The target is the xanthine dehydrogenase YagT iron-sulfur-binding subunit, from bacteria.

Target sequence: MTIGSQIAVACTVNDGDVRLVLDPRESLLEVLRDRLGLTGAKRGCDHGQCGACTVHLDGRRVLACLTPAVQADDRAVRTIEGVAGPDGALHPMQQAFIEHDALQCGYCTPGQIMSALACVAEGNAHDEATVREYMSGNLCRCGAYPGIVAAVRACAAG

Starting minibinder: SSAERIFRAYDKLIEKEMGSDKKFAKEVKLRLQSYADPEEMPELFEEAKEEYEEYKRRRRRRQ

Modelled complex:
Amino acid sequence: MTIGSQIAVACTVNDGDVRLVLDPRESLLEVLRDRLGLTGAKRGCDHGQCGACTVHLDGRRVLACLTPAVQADDRAVRTIEGVAGPDGALHPMQQAFIEHDALQCGYCTPGQIMSALACVAEGNAHDEATVREYMSGNLCRCGAYPGIVAAVRACAAG
Amino acid sequence: SSAERIFRAYDKLIEKEMGSDKKFAKEVKLRLQSYADPEEMPELFEEAKEEYEEYKRRRRRRQ
């Protein structure tokens, strides 16, 4: 048994400094939810198929359930909790989700918003088919996909 | 899943309690969906109802 396999990690999460001592087997999702109390990233399938756990690592979307937390060392993590602006002002993508009825039951919504932001930032919002393909990694069982696609396109146009 | 069913139930409750104020209701849905686990939903929903009552009182005073 190797009790001494823990690794010190220093990163930022939503612009705040975080220092942790981690077991190398801990996922980023476990750290965010269980150690940091950031419960916006949801537990879904834990196999990379649903996308409910989507967050950003150094500005790129990742599946937190499949990302070893030690890989966040010296990097920046952003979760849904860090998307709104100062004073709680909603980000344009959050407004678009409201305006386009992209919010139904909402369990998938945090991951959908994080993927939507990455979709726009990576230049993948040029047309409806490209948005649909990019967003297909985030499952929605409540039928909100048309609203989600509309929100992404509206935010990209503006 | 059971988590999705709980979220769907609270989506309906938000519509019932505050749906006549569509923008307010959608902002509540966004907040709860973004941050709540299923077990936190009852407490957060009660807080949202209190906020809604206060919102309605402030609106009436300014009319």

All structures and outcomes here come from predictions of the interface, not from measurements.

## Trial 1: Position 7

What comes of changing Phe7 to Trp in the binder's first helix?

The variant is less likely to bind, by the model, so the starting design remains the parent, the one on which edits are made. Phe7 rests against the target's Lys42, Cys105, Gly106 and Tyr107. With Trp the binder has no reliable placement, perhaps because the larger ring does not fit there.

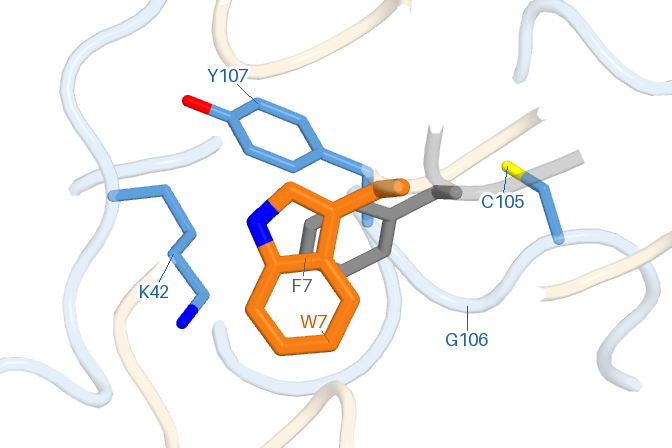
Phe7 to Trp, with the old side chain gray, the new one orange, and target Lys42, Cys105, Gly106 and Tyr107 blue. Here and below, any dashes link polar atoms that lie close in one sampled model; a bond that most other predictions lack is treated as absent in the text.

## Trial 2: Positions 7, 11 and 33

How do Phe7 to Met and Asp11 to Asn fare alongside Gln33 to Tyr in the second helix?

The combination is computed to be unfavorable and is dropped. In the parent, Asp11 grazes target Gln104, while Gln33 hydrogen-bonds to that residue's backbone and to target Thr109. The variant's pose is uncertain, so losing the Phe7 ring and crowding position 33 are only possible explanations.

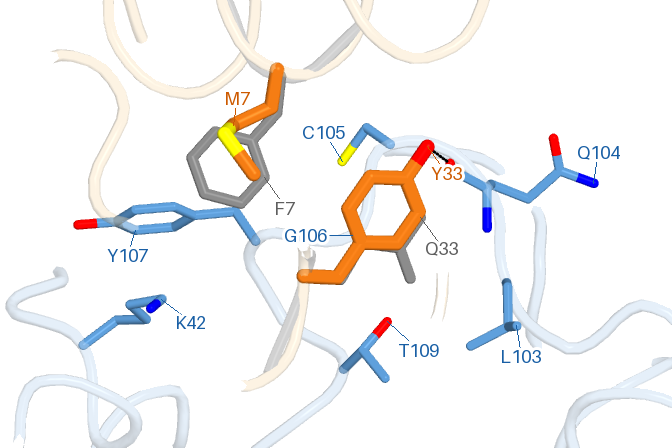
Gln33 to Tyr and Phe7 to Met, near target Lys42, Gln104, Tyr107 and Thr109.

## Trial 3: Position 26

What does Lys26 to Gln do in the second helix?

The edit is computed to be roughly neutral, and the parent keeps Lys. Gln preserves the contact with target Ile98 but gives up a salt bridge to target Asp101, suggesting that this charge pair contributes little here.

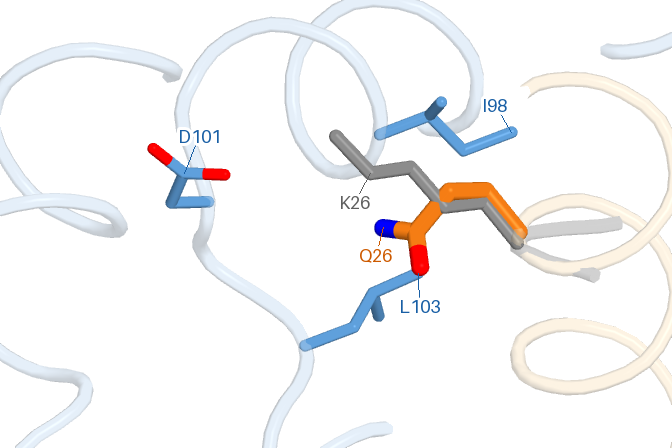
Lys26 to Gln, beside target Ile98, Asp101 and Leu103.

## Trial 4: Positions 3, 4 and 22

What follows from Ala3 to Glu and Glu4 to Arg in the first helix, plus Lys22 to Arg in the second?

This design is more likely to bind, by the model, and becomes the parent. Glu3 forms a salt bridge with target Arg33, and Arg22 forms one with target Asp101, where Lys22 had no steady partner. Positions 3 and 4 still lie against target Tyr107, although Arg4 turns a salt bridge with target Arg141 into a meeting of like charges.

Elsewhere, binder Lys23 pairs with target Glu99, Lys26 bonds to the backbone of target Leu103, and Glu27 meets target Leu90, while binder Phe7 and Leu30 lose some packing. The new charge pairs plausibly explain the gain, but no single edit can be credited.

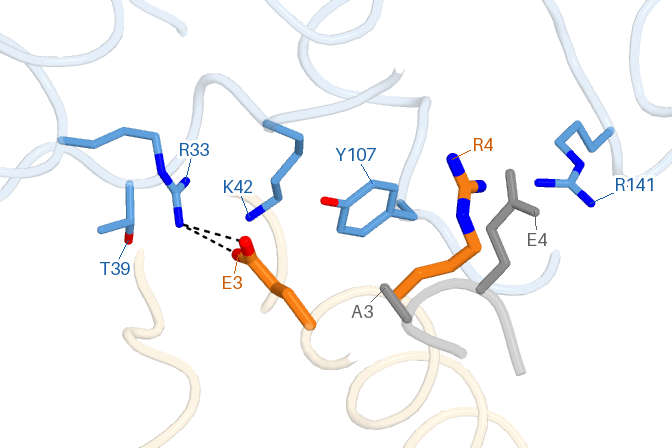
Glu4 to Arg and Ala3 to Glu, with target Arg33, Tyr107 and Arg141.

## Trial 5: Positions 3, 7 and 11

How does the first helix take Glu3 to Gln, Phe7 to Val and Asp11 to Gln?

The set is computed to be strongly unfavorable and is discarded. No dependable pose emerges. Neutral Gln3 cannot keep the salt bridge to target Arg33, and Val7 is probably too short to span target Lys42 and Tyr107. The contact of Asp11 with target Cys105 may also matter.

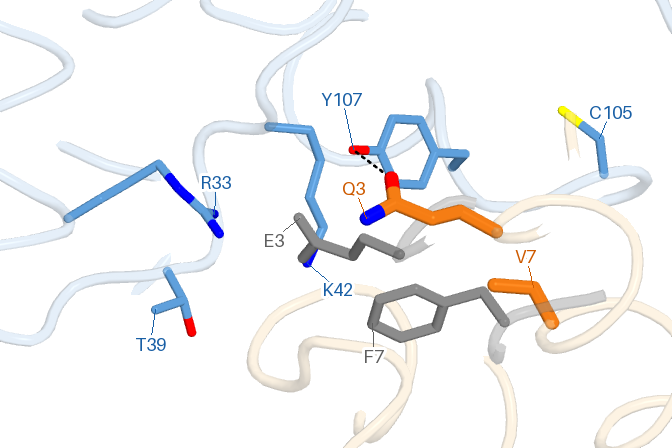
Glu3 to Gln and Phe7 to Val, near target Arg33, Lys42 and Tyr107.

## Trial 6: Position 11

What is the effect of Asp11 to Glu, which keeps the charge and adds a carbon?

By the model, the variant is less likely to bind, so Asp stays. Glu retains the contact with target Cys105 and also reaches Gln104. However, hydrogen bonds disappear between binder Lys29 and the Gln104 backbone, and between the binder's Ala36 backbone and target Thr39. The longer side chain may nudge the binder out of position.

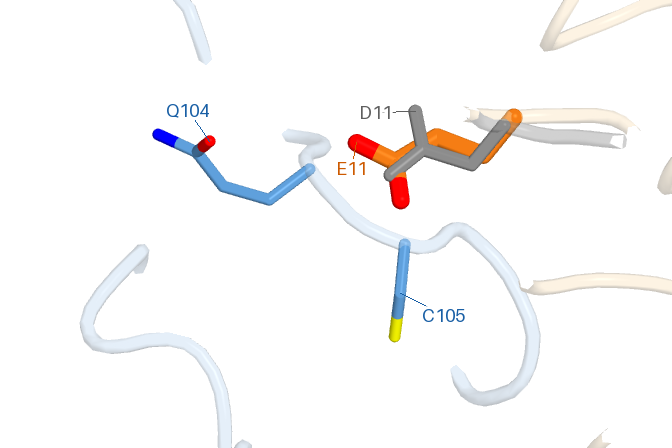
Asp11 to Glu, beside target Gln104 and Cys105.

## Trial 7: Positions 3, 4 and 35

What happens with Glu3 to Val, Arg4 to Ile and, at the end of the second helix, Tyr35 to Asn?

The result is far less likely to bind, by the model, and the parent stands. The edits remove the acid that pairs with target Arg33, the arginine lying on target Tyr107 and the ring against target Glu81. Val and Ile also tend to suit helices poorly. With no trustworthy pose, these causes cannot be separated.

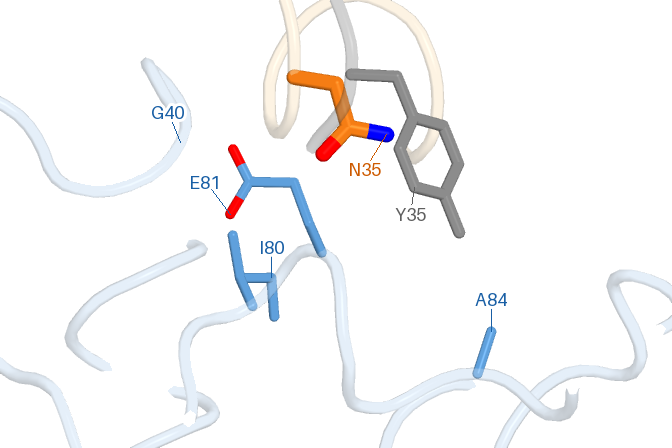
Tyr35 to Asn, with target Gly40, Ile80, Glu81 and Ala84.

## Trial 8: Positions 1, 4 and 34

Where do Ser1 to Gly at the chain's tip, Arg4 to Glu and Ser34 to Gln in the second helix lead?

They are computed to be strongly unfavorable and are not kept. Locally they look attractive: Glu4 regains its salt bridge to target Arg141, and Gln34 stays on target Ile80 while adding a backbone hydrogen bond to target Gly40. Gly1 loses only a glancing touch on target Tyr107.

Farther away, binder Leu30 recovers some packing, but Lys23, Glu27 and Lys29 lose their links to target Glu99, Leu90 and Gln104, respectively. These losses may outweigh the gains.

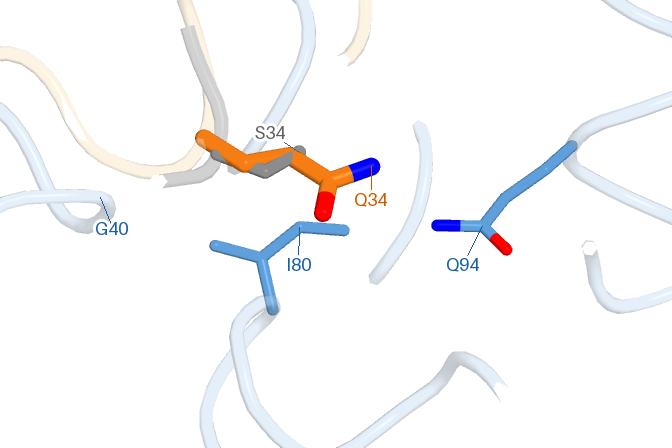
Ser34 to Gln, near target Gly40, Ile80 and Gln94.

## Trial 9: Position 22

How does the design respond to Arg22 to Asn?

It becomes less likely to bind, by the model, and Arg is retained. Short, neutral Asn loses the salt bridge to target Asp101 and finds no replacement. Binder Lys23 and Lys26 also lose their bonds to target Glu99 and Leu103, so Arg22 seems to steady this whole stretch of helix against the target.

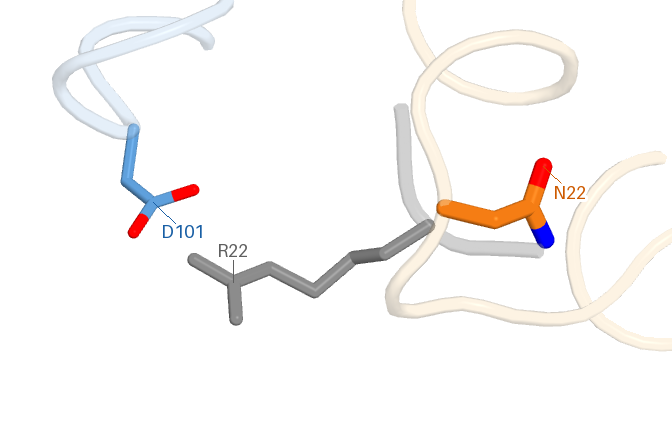
Arg22 to Asn, with target Asp101.

## Trial 10: Positions 3, 23 and 26

What results from Glu3 to Arg together with Lys23 to Ser and Lys26 to Met in the second helix?

The edits are computed to be unfavorable, leaving the parent unchanged. Arg3 faces target Arg33 with a like charge in place of a salt bridge. Ser23 lets go of target Ile98 and Glu99. Met26 still lies against target Ile98 and Leu103, but loses the Asp101 contact and the bond to the Leu103 backbone. Each edit worsens the charge match, a likely shared cause.

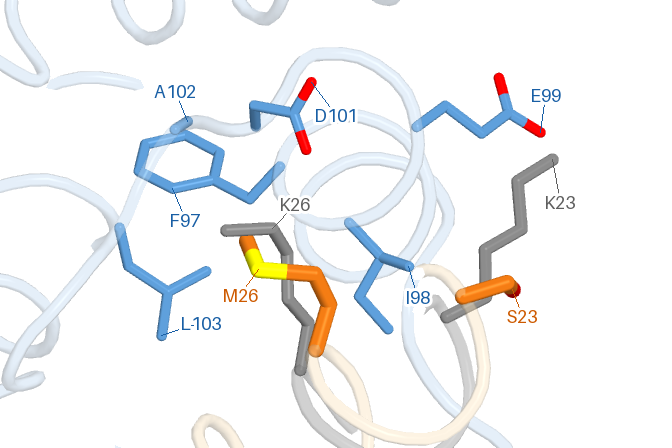
Lys26 to Met and Lys23 to Ser, beside target Ile98, Glu99, Asp101 and Leu103.

## Trial 11: Positions 4, 33 and 36

What about Arg4 to Phe, Gln33 to Tyr and, in the loop after the second helix, Ala36 to Ile?

By the model, this variant is much less likely to bind, and it is set aside. Phe4 nestles against target Tyr107 and Arg141. Tyr33 keeps its backbone bond to target Lys42 but loses the Thr109 hydrogen bond and the Pro110 contact. Ile36 merely brushes target Thr39, to which the Ala36 backbone was bonded. Added bulk may hold this end of the helix away from its partners.

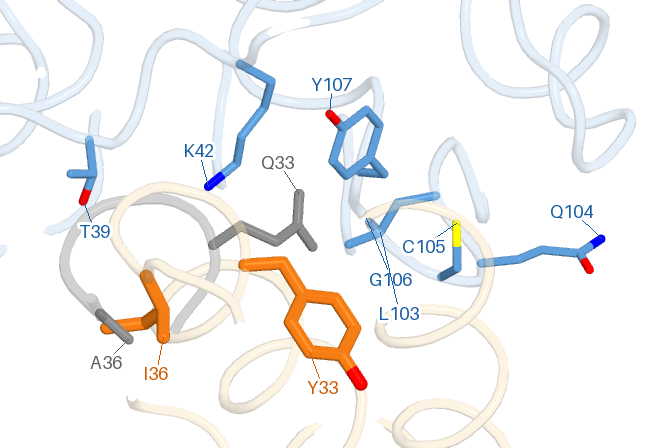
Gln33 to Tyr and Ala36 to Ile, near target Thr39, Lys42, Cys105 and Gly106.

## Trial 12: Position 34

What does one added methyl group do in Ser34 to Thr?

The edit is computed to be unfavorable, so Ser remains. Ser34 sits against target Ile80, whereas Thr only skims target Gly40, Ile80 and Glu81. Binder Arg31 loses hold of target Gly88 and Leu90, and Lys23 loses its bridge to target Glu99. The branched side chain may shift the helix.

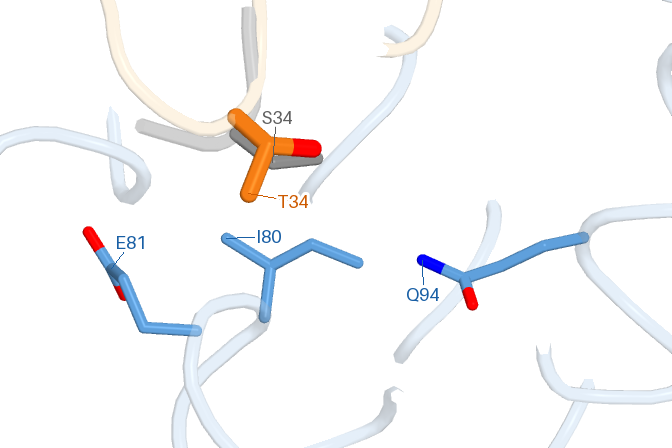
Ser34 to Thr, with target Ile80, Glu81 and Gln94.

## Trial 13: Position 30

How does Leu30 to Lys turn out in the second helix?

The binder is far less likely to bind, by the model, and Leu is kept. Leu30 lies against target Gln94 and Ile98, while the Lys variant cannot be placed with confidence. Burying a charge on this largely nonpolar patch is the probable cost.

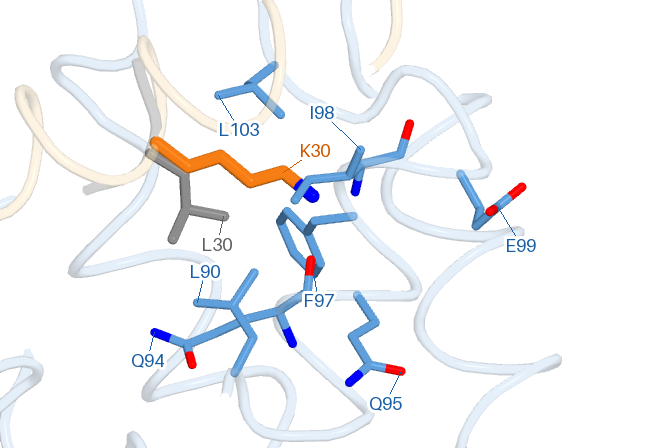
Leu30 to Lys laid onto the parent's pose, among target Leu90, Gln94, Ile98 and Leu103.

## Trial 14: Positions 7, 8 and 30

What do Phe7 to Lys and Arg8 to Tyr in the first helix bring, combined with Leu30 to Glu?

Together they are computed to be strongly unfavorable, and none is kept. The variant has no settled pose. Arg8 only grazes target Cys105, so suspicion falls on the charges that replace Phe7, against target Lys42 and Tyr107, and Leu30, against target Gln94 and Ile98.

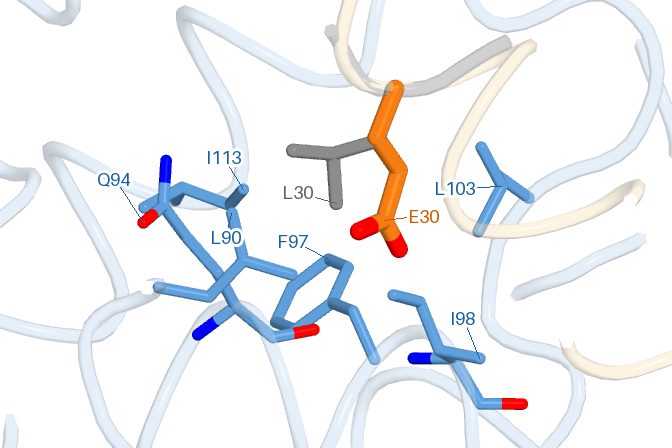
Leu30 to Glu laid onto the parent's pose, near target Gln94, Phe97, Ile98 and Leu103.

## Trial 15: Position 4

What happens with Arg4 to Asn alone?

The design is less likely to bind, by the model, and Arg stays. Asn still touches target Tyr107 and removes the like charge beside target Arg141, so the contacts do not explain the result. Asn's poor fit in helices is one possibility.

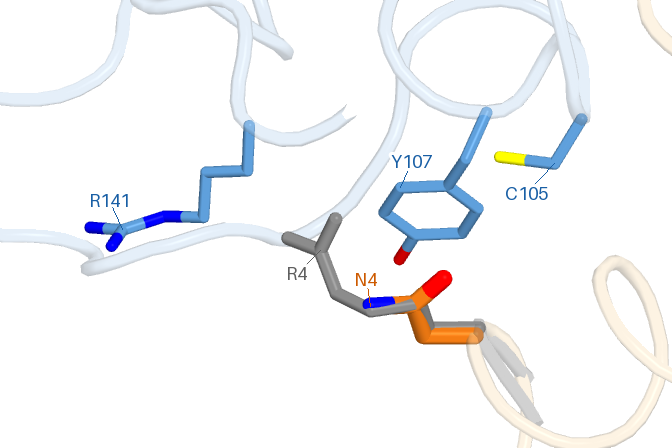
Arg4 to Asn, beside target Cys105, Tyr107 and Arg141.

## Trial 16: Positions 3, 33 and 34

How do Glu3 to Pro, Gln33 to Trp and Ser34 to Pro act together?

The combination is computed to be unfavorable, and the parent carries on. Pro3 stays on target Tyr107 but cannot pair with target Arg33. Trp33 trades its predecessor's contacts for a hydrogen bond to the target's Cys105 backbone, while Pro34 takes over the backbone bond to target Lys42. Binder Arg31 leaves target Gly88 and Leu90, perhaps because the large ring or the proline distorts the helix end.

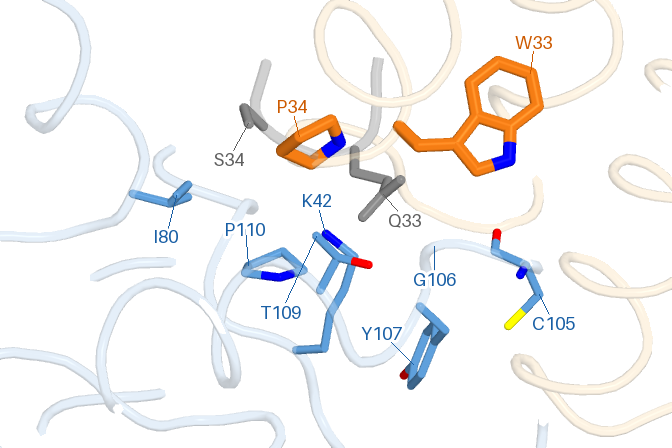
Gln33 to Trp and Ser34 to Pro, with target Lys42, Ile80, Cys105 and Thr109.

## Trial 17: Positions 26, 30 and 31

What comes of Lys26 to Phe, Leu30 to Phe and Arg31 to Phe along the second helix?

By the model, the variant is much less likely to bind, and it is dropped. No convincing pose is found. Phe side chains cannot supply the hydrogen bonds that Lys26 and Arg31 make to the target backbone at Leu103 and Gly88. A rigid ring at position 30 may also fit poorly against target Gln94 and Ile98.

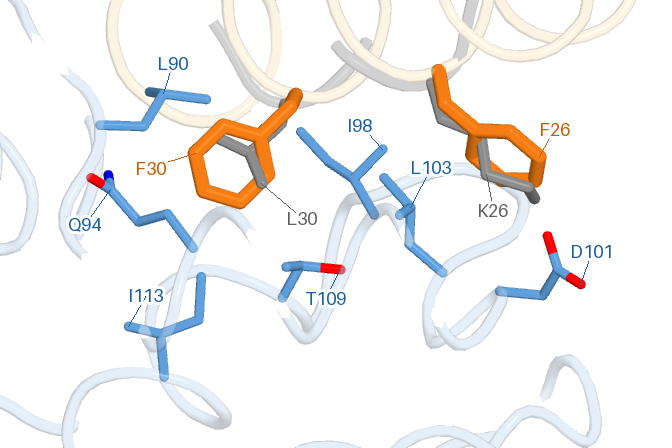
Leu30 to Phe and Lys26 to Phe, near target Gln94, Ile98, Asp101 and Leu103.

## Trial 18: Position 33

What is the effect of Gln33 to Thr?

The edit is computed to be strongly favorable and is adopted. Thr33 keeps the backbone bond to target Lys42 and the packing against target Gly106 and Pro110. It exchanges the hydrogen bond to target Thr109 for one to the Gly106 backbone. A short polar side chain plausibly suits this close approach and gives up less freedom than Gln on binding, though the exchange alone hardly explains so large a gain.

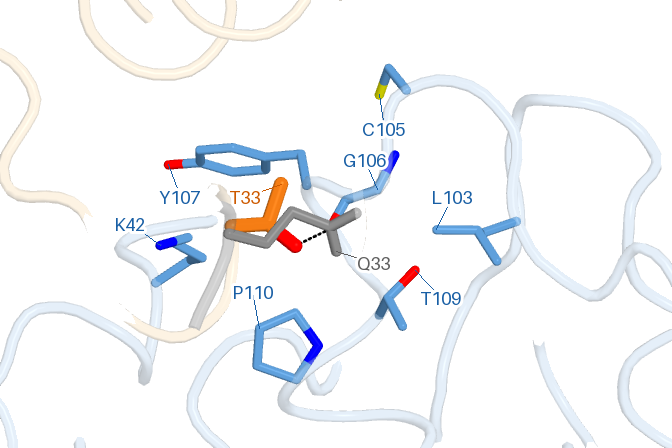
Gln33 to Thr, beside target Lys42, Gly106, Thr109 and Pro110.

## What the target wants

The best design carries Ala3 to Glu, Glu4 to Arg, Lys22 to Arg and Gln33 to Thr. By the model, it is far more likely to bind than the start, and its interface is confidently predicted.

Final sequence: SSERRIFRAYDKLIEKEMGSDRKFAKEVKLRLTSYADPEEMPELFEEAKEEYEEYKRRRRRRQ

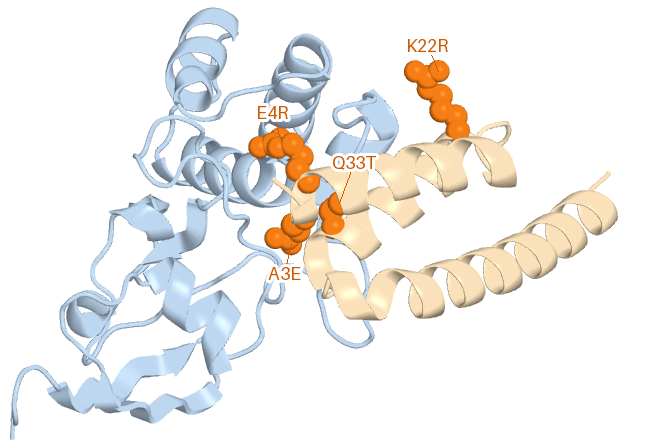
The final complex, with the target pale blue, the binder pale orange and the side chains that differ from the start as orange spheres.

The predictions favor two nonpolar anchors on the binder: Phe7 against target Lys42 and Tyr107, and Leu30 against target Gln94 and Ile98. Around them they favor matched charges, with Glu3 facing target Arg33, Arg22 facing target Asp101 and Lys23 facing target Glu99. Of these three, only Arg22 is tested alone. Binder Lys26, Lys29 and Arg31 add hydrogen bonds to the target's backbone.

At the end of the second helix, small residues are preferred: Thr33, Ser34 and, on weaker evidence, Ala36 in the loop. Asp is favored over Glu at position 11, and Arg over Asn at position 4, despite the nearby positive charge.

The predictions argue against a charge at position 30, a larger ring at position 7 and an added branch at position 34. Judging from combined edits, they also discourage other replacements for Phe7 and aromatic rings at position 33.